# Minibinder substitutions against an Agathobacter anti-sigma factor antagonist

The target was an anti-sigma factor antagonist from Agathobacter.

Target sequence: MIENYIKEADRVTYLMPKEVDHHCAGQIIAELDALIEGCGVRKIVFDMKQTEFMDSSGIGVIIGRTKKLKYFNDSSVSVCNMSDRVDKLLKCAGIYTIVHKL

Starting binder sequence: SDDEDDAPGYSSRRVERLARRHAAELMPELRRVAATGGKAEVFRAAERLGERIIDRIERRGERLTPDQRENAIDAAAARLLRRLLEEN

Backbone model:
Amino acid sequence: MIENYIKEADRVTYLMPKEVDHHCAGQIIAELDALIEGCGVRKIVFDMKQTEFMDSSGIGVIIGRTKKLKYFNDSSVSVCNMSDRVDKLLKCAGIYTIVHKL
Amino acid sequence: SDDEDDAPGYSSRRVERLARRHAAELMPELRRVAATGGKAEVFRAAERLGERIIDRIERRGERLTPDQRENAIDAAAARLLRRLLEEN
């Protein structure tokens, strides 16, 4: 299995898949939660460069990791490299009120 | 089995199906918030309604670990927000 992220100290840049849906959301959550709980990660960047589609499960991953990290000082969640479609989805869903758009 | 189909801390497919059904019932409340509120208010309302959906499911006998519950709430809130977007 190929690693889906680059870790640099307490920051992880996670390469989101082409389709972020119910099929993969649980695996993404498990990987990120292990990094937060086991490796001291406090900063997550969701890299959307290859993401073409995101459903409710995918949006839920972002919401949940943001809520989880708010228990820590100096934490952050960011998103980057969104297509126009994904950008509109995240904007209209209010996600940019809780995460940093890079 | 349900456990093998779900990652640790993620709710079962049955819980997700039930949450989808309940989301439709709560859309009128979310629409009312959206009519007068900004995006942050709508987001917070969706989170409250998501929690209410999962509370209803748990009261009917579904068992969720704390992690499964939180992830299910997040997914339910996201579903409400996406339904609102699809209506506009």
């Amino acid at each position: 299995m190929i690693e889906n992220y680059i870790k640099e100290a307490d920051r992880v840049t996670y390469l989101m898949p082409k389709e972020v849906d119910h099929h993969c959301a649980g695996q993404i959550i498990a990987e990120l939660d292990a990094l937060i709980e086991g490796c001291g990660v406090r900063k997550i960047v969701f890299d959307m460069k290859q993401t073409e589609f995101m459903d409710s499960s995918g949006i839920g991953v972002i919401i949940g990791r943001t809520k989880k990290l708010k228990y820590f000082n100096d934490s952050s969640v960011s998103v980057c490299n969104m297509s126009d479609r994904v950008d509109k989805l995240l904007k209209c869903a209010g996600i940019y009120t809780i995460v940093h758009k890079l | 089995s349900d456990d093998e189909d779900d990652a640790p801390g993620y709710s079962s497919r049955r819980v997700e199906r039930l949450a989808r059904r309940h989301a439709a019932e709560l859309m009128p409340e979310l629409r009312r918030v959206a009519a007068t509120g900004g995006k942050a208010e709508v987001f917070r309302a969706a989170e409250r309604l998501g929690e209410r959906i999962i509370d209803r499911i748990e009261r009917r006998g579904e068992r969720l670990t704390p992690d499964q519950r939180e992830n299910a709430i997040d997914a339910a809130a996201a579903r409400l927000l996406r339904r609102l977007l699809e209506e506009n």

Every structure and binding outcome described here was computed, not measured in an experiment.

## Round 1: F43→H + I54→L

Predicted binding was weaker with F43→H + I54→L, both in binder helix 2. F43 had rested against target I63 and I98, while I54 had no lasting target contact. The variant could not be placed reliably. A polar histidine plausibly suited those isoleucines less well, although neither substitution was tested alone. The starting sequence remained the working design.

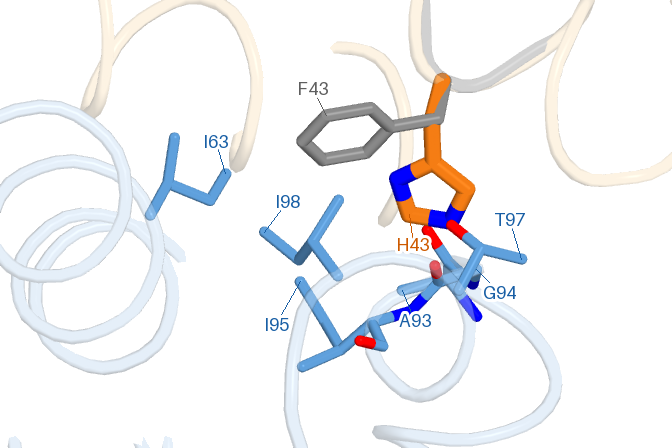
F43→H overlaid on the earlier pose near target I63 and I98, with the old side chain gray, the new one orange and target residues blue. Throughout, dashed lines are the polar contacts of just the one model drawn; a bond that most other predictions lack is treated as absent in the text.

## Round 2: K39→R

K39→R left predicted binding about the same and was not kept. The helix 2 lysine had grazed target K91, G94 and T97. Arginine retained the positive charge but found no consistent partner, and a new contact between binder L85 and target A93 brought no evident benefit.

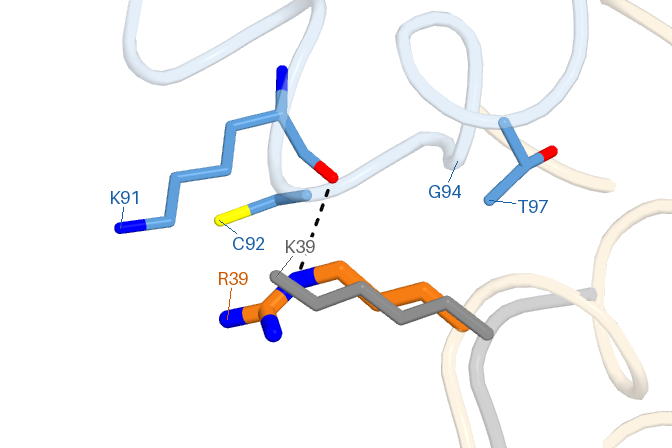
K39→R beside target K91, G94 and T97.

## Round 3: A78→T

The A78→T variant was predicted to bind worse and was dropped. In helix 3, the alanine's methyl group had sat against target S56 and I59. Threonine branches close to the backbone and may have crowded that spot, though the model gave no dependable arrangement to confirm it.

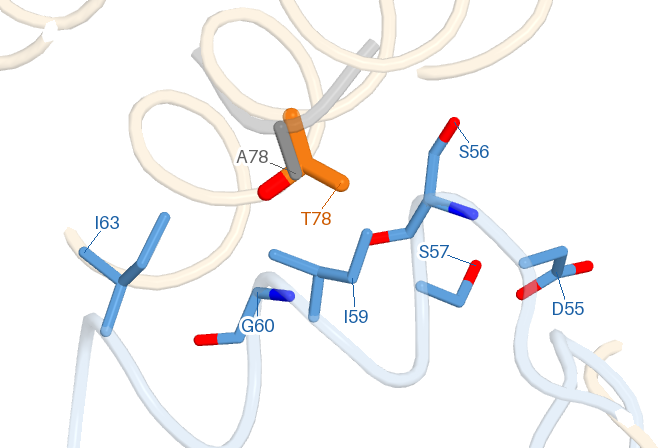
A78→T overlaid on the earlier pose, with target S56, I59 and G60.

## Round 4: A78→Q

A78→Q came out far behind the working design in the prediction. A long, polar side chain replaced the methyl next to target S56 and I59, and the binder's placement became uncertain. There was probably too little room for glutamine where the binder and target helices met.

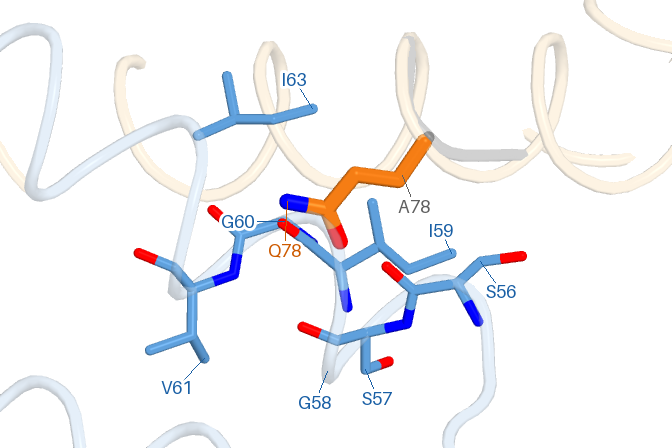
A78→Q superimposed on the earlier pose, near target S56, I59 and I63.

## Round 5: A78→T + L81→F

By the model, A78→T + L81→F was far less likely to bind, and the pair was discarded. These helix 3 positions had contacted target S56 and I59, and target A93, respectively. No trustworthy complex emerged. Since threonine alone had cost less, the bulky phenylalanine probably added to the penalty.

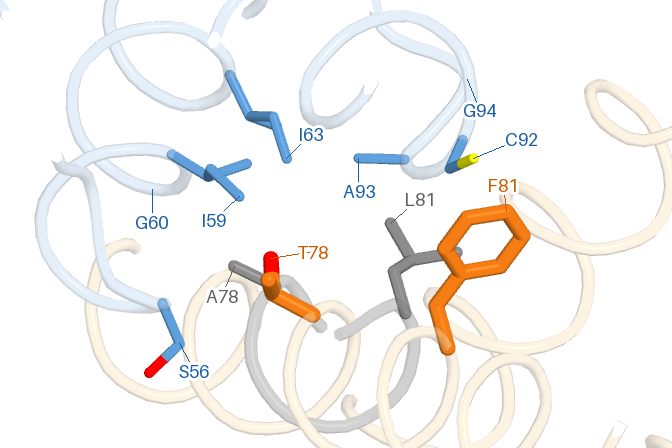
A78→T + L81→F with target S56, I59 and A93.

## Round 6: S11→F

Predicted binding was far stronger with S11→F, which entered the working design. Serine in this binder loop had made no persistent target contact. Phenylalanine lay against target H22 and formed a backbone hydrogen bond with it, and binder R13 also settled against that histidine. The aromatic ring may have helped seat the loop, since the backbone bond itself needs no particular side chain.

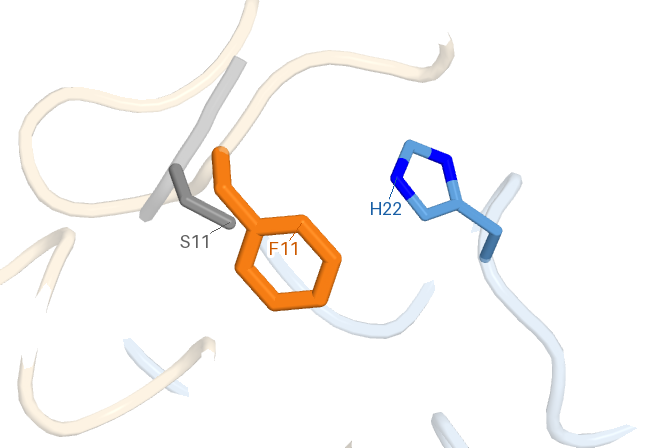
S11→F beside target H22.

## Round 7: A75→L + R79→K

A75→L + R79→K, in helix 3, was predicted to bind far worse and was set aside. A75 had only brushed target S56, S57 and G60, whereas leucine pressed against S56. Position 79 stayed in marginal contact with target S56.

Elsewhere, binder A7 lost target G26, binder F11 lost both its packing and its hydrogen bond with target H22, and binder D67 approached the similarly negative target E37. The larger leucine may have levered the loop away, but its effect was not separated from the lysine's.

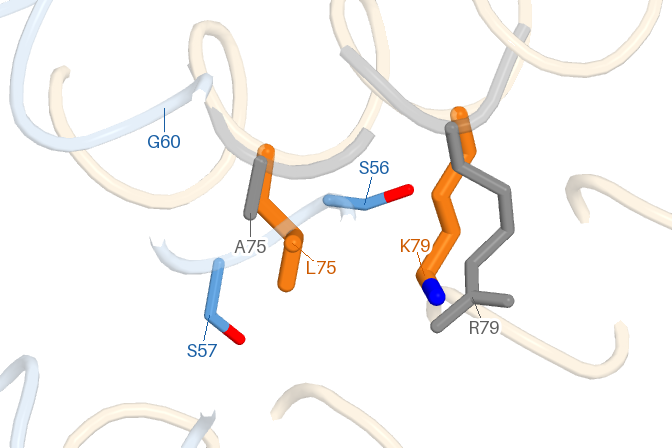
A75→L + R79→K near target S56, S57 and G60.

## Round 8: L81→F

L81→F on its own fell far behind in the prediction and was not retained. Phenylalanine made fuller contact with target A93, which leucine only skimmed in the working design. However, the binder shifted and its N71 lost a hydrogen bond to target R65. Accommodating the ring apparently disturbed the wider fit.

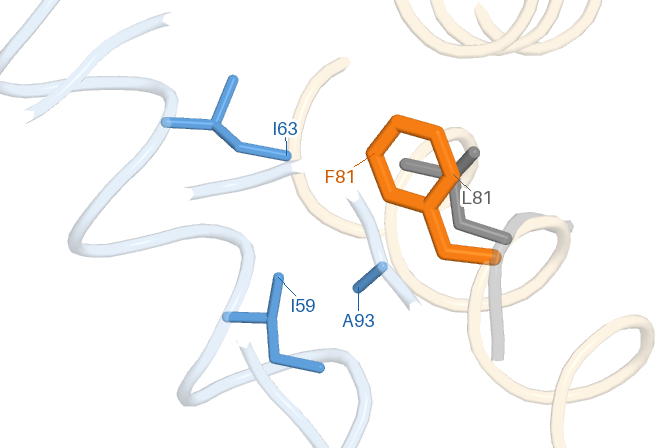
L81→F with target I59, I63 and A93.

## Round 9: R13→L

The prediction was essentially unchanged by R13→L in helix 1, so arginine stayed. Both side chains leaned on target H22, suggesting that this contact relied more on the arginine's hydrocarbon stem than on its charge.

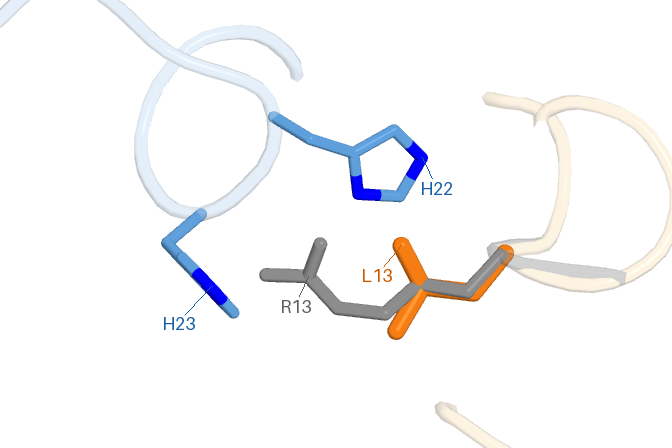
R13→L beside target H22 and H23.

## Round 10: R82→L

R82→L was predicted to bind better and joined S11→F in the working design. The helix 3 arginine had lain against target F53 and D55. Leucine kept the D55 contact and exchanged F53 for target S56, I59 and L89. A compact, nonpolar side chain probably matched the hydrophobic surface of I59 and L89 better than a long, charged one.

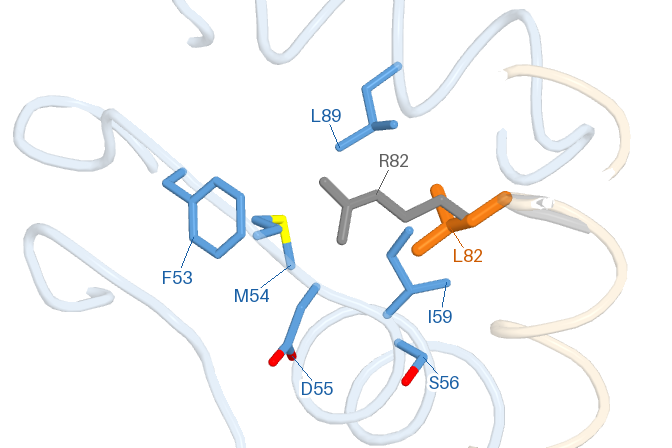
R82→L among target F53, D55, S56, I59 and L89.

## Round 11: Y10→L + E16→Q

With Y10→L + E16→Q, predicted binding was far weaker, and neither was kept. The loop tyrosine had covered target H22, A25, G26 and I29 and hydrogen-bonded to target S57. Leucine retained only the I29 packing, alongside a new hydrogen bond between its backbone and that of target H22.

In helix 1, glutamine removed a negative charge near target D55 but loosened the contact with target H22. Binder A7 also lost its packing against target G26, as did binder F11 and R13 against H22. Losing the broad tyrosine ring may have unsettled the loop, though both substitutions could have contributed.

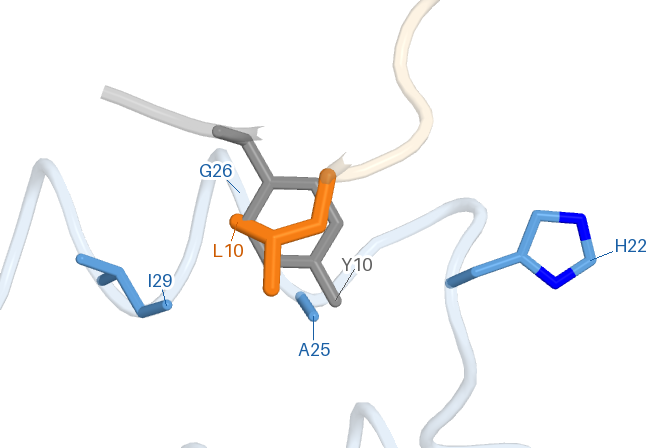
Y10→L near target H22, A25, G26 and I29, with the old binder overlaid on the new pose.

## Round 12: S12→G

S12→G made binding less likely by the model and was rejected. Both loop residues only grazed target H22. Binder R13 gained a hydrogen bond to target H23, but binder F11 lost its backbone bond to H22. Glycine's flexibility may have left the loop less firmly shaped.

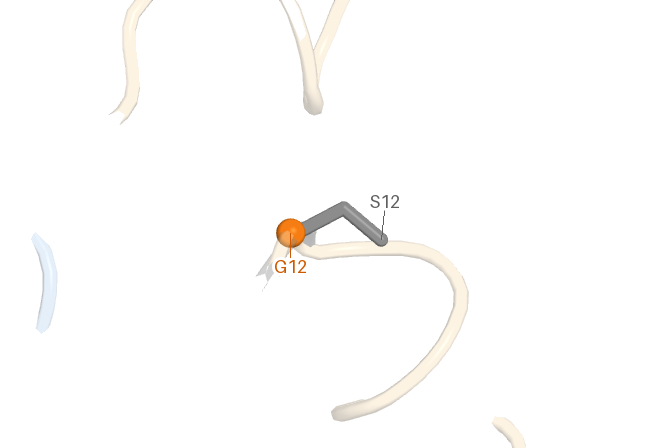
S12→G, with no target residue near enough to be drawn.

## Round 13: F11→S + A78→V

F11→S + A78→V came out far behind in the prediction, leaving the working design as it was. The pair removed the ring that had met target H22 and put a branched side chain at the position facing target S56 and I59. Both plausibly hurt, but the complex was too uncertain to show how.

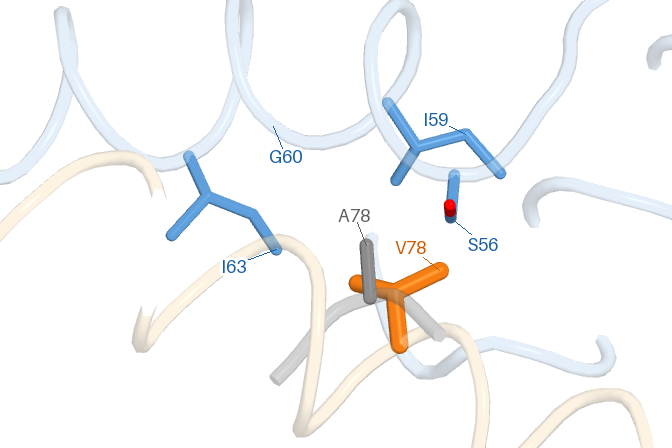
A78→V with target S56, I59, G60 and I63.

## Round 14: Y10→H

Y10→H weakened predicted binding, so tyrosine stayed. Histidine still lay against target H22, A25 and G26, but lost the contact with target I29 and the hydrogen bond to target S57. A ring alone seemed insufficient without tyrosine's reach and hydroxyl group.

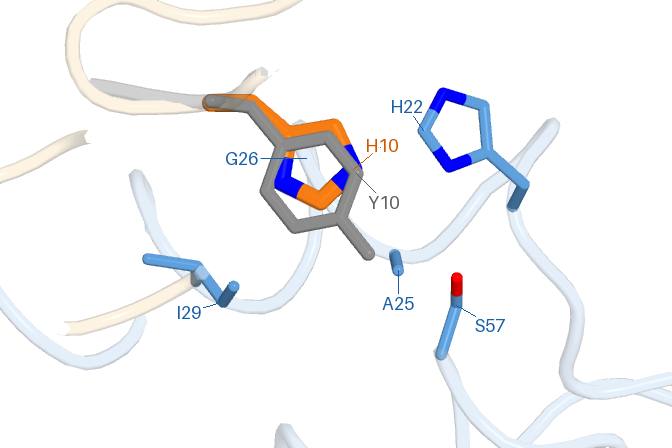
Y10→H among target H22, A25, G26, I29 and S57.

## Round 15: E16→F + A40→V

The E16→F + A40→V variant was predicted to bind worse and was dropped. Phenylalanine preserved the contact with target H22 while removing the like charge near target D55. In helix 2, valine sat more fully against target T97 than alanine had. These contacts looked favorable and did not explain the result.

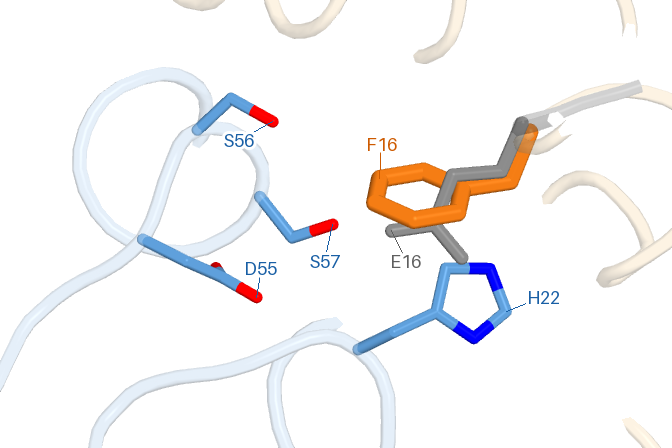
E16→F near target H22, D55 and S57.

## Round 16: A78→G

A78→G finished about level in the prediction, and alanine was retained. Without the methyl group, the position only skimmed target S56, I59 and I63. Set beside the larger replacements, this suggested that staying small mattered more here than the methyl's contacts.

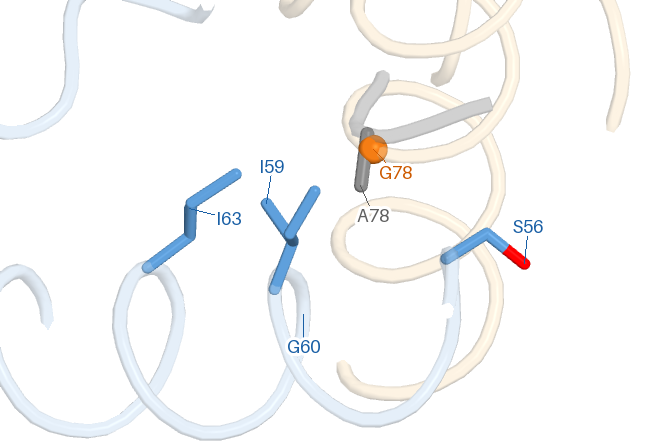
A78→G beside target S56, I59 and I63.

## Round 17: R13→Y + A78→V

Predicted binding was far weaker for R13→Y + A78→V, which was discarded. R13 had contacted target H22, and A78 target S56 and I59, but the variant had no reliable placement. Crowding by valine was the likelier cause, given the earlier results at position 78, although tyrosine was not tested separately.

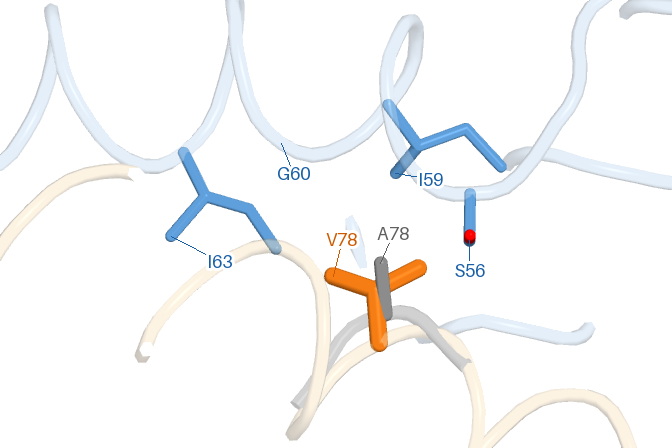
A78→V near target S56, I59, G60 and I63.

## Round 18: R79→E + L85→V

R79→E + L85→V came out ahead in the prediction, and both helix 3 substitutions entered the working design. Glutamate kept arginine's contact with target S56 and added a hydrogen bond to it, a role suited to a carboxylate acceptor. Valine met target C92 and A93, where leucine had met only C92. Binder E16 also gained a hydrogen bond to target S57. Either substitution, or both, could have supplied the gain.

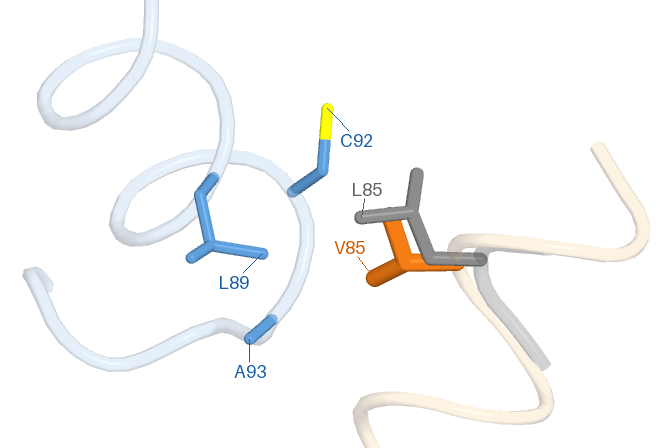
L85→V with target L89, C92 and A93.

## Round 19: D6→V + A75→S

D6→V + A75→S made little difference to predicted binding and was not carried forward. Before and after, loop position 6 lightly touched target H22, and position 75 brushed target S56, S57 and G60. Serine was apparently small enough to fit but gained no hydrogen bond to the target.

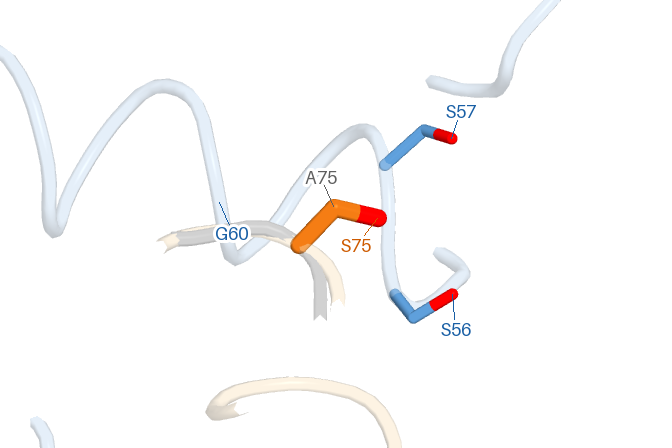
A75→S beside target S56, S57 and G60.

## The final design

The best design was the one from round 18, carrying S11→F + R79→E + R82→L + L85→V. It was predicted to bind far better than the starting sequence, and its interface was modelled with confidence.

Final binder sequence: SDDEDDAPGYFSRRVERLARRHAAELMPELRRVAATGGKAEVFRAAERLGERIIDRIERRGERLTPDQRENAIDAAAAELLLRLVEEN

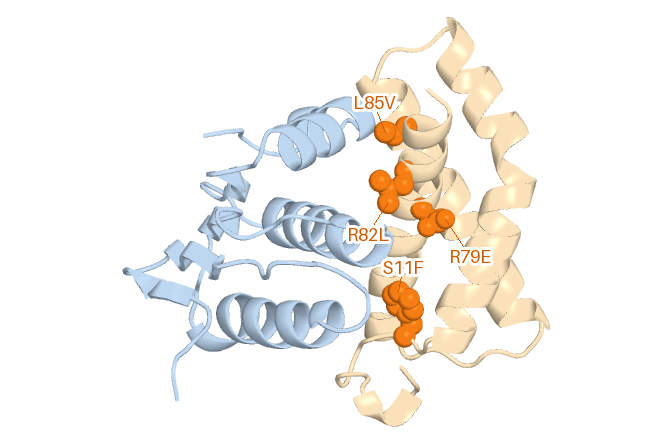
The final complex, with the target pale blue, the binder pale orange and side chains that differ from the start as orange spheres.

## What the target wants from a binder

The predictions favored an aromatic binder loop around target H22. Tyrosine at position 10 reached across to target I29 and S57, phenylalanine at 11 engaged H22 itself, and serine was preferred to glycine at 12. Position 13 accepted arginine or leucine.

Along helix 3, they favored alanine or glycine at 78, alanine or serine at 75, and leucine at 81 and 82, the last reaching target I59 and L89. Glutamate at 79 and valine at 85 were favored as a pair.

The final model also placed binder F43 against target I63 and I98. Salt bridges joined binder E70 and D74 to target K67 and binder R20 to target D55, while binder N71 hydrogen-bonded to target R65. Those polar positions were never varied, so their importance remained untested.

The predictions argued against enlarging position 78, putting phenylalanine at 81 or shortening Y10. On evidence from paired substitutions only, they also disfavored leucine at 75 and histidine at 43. A closer local contact did not pay when the rest of the interface was displaced.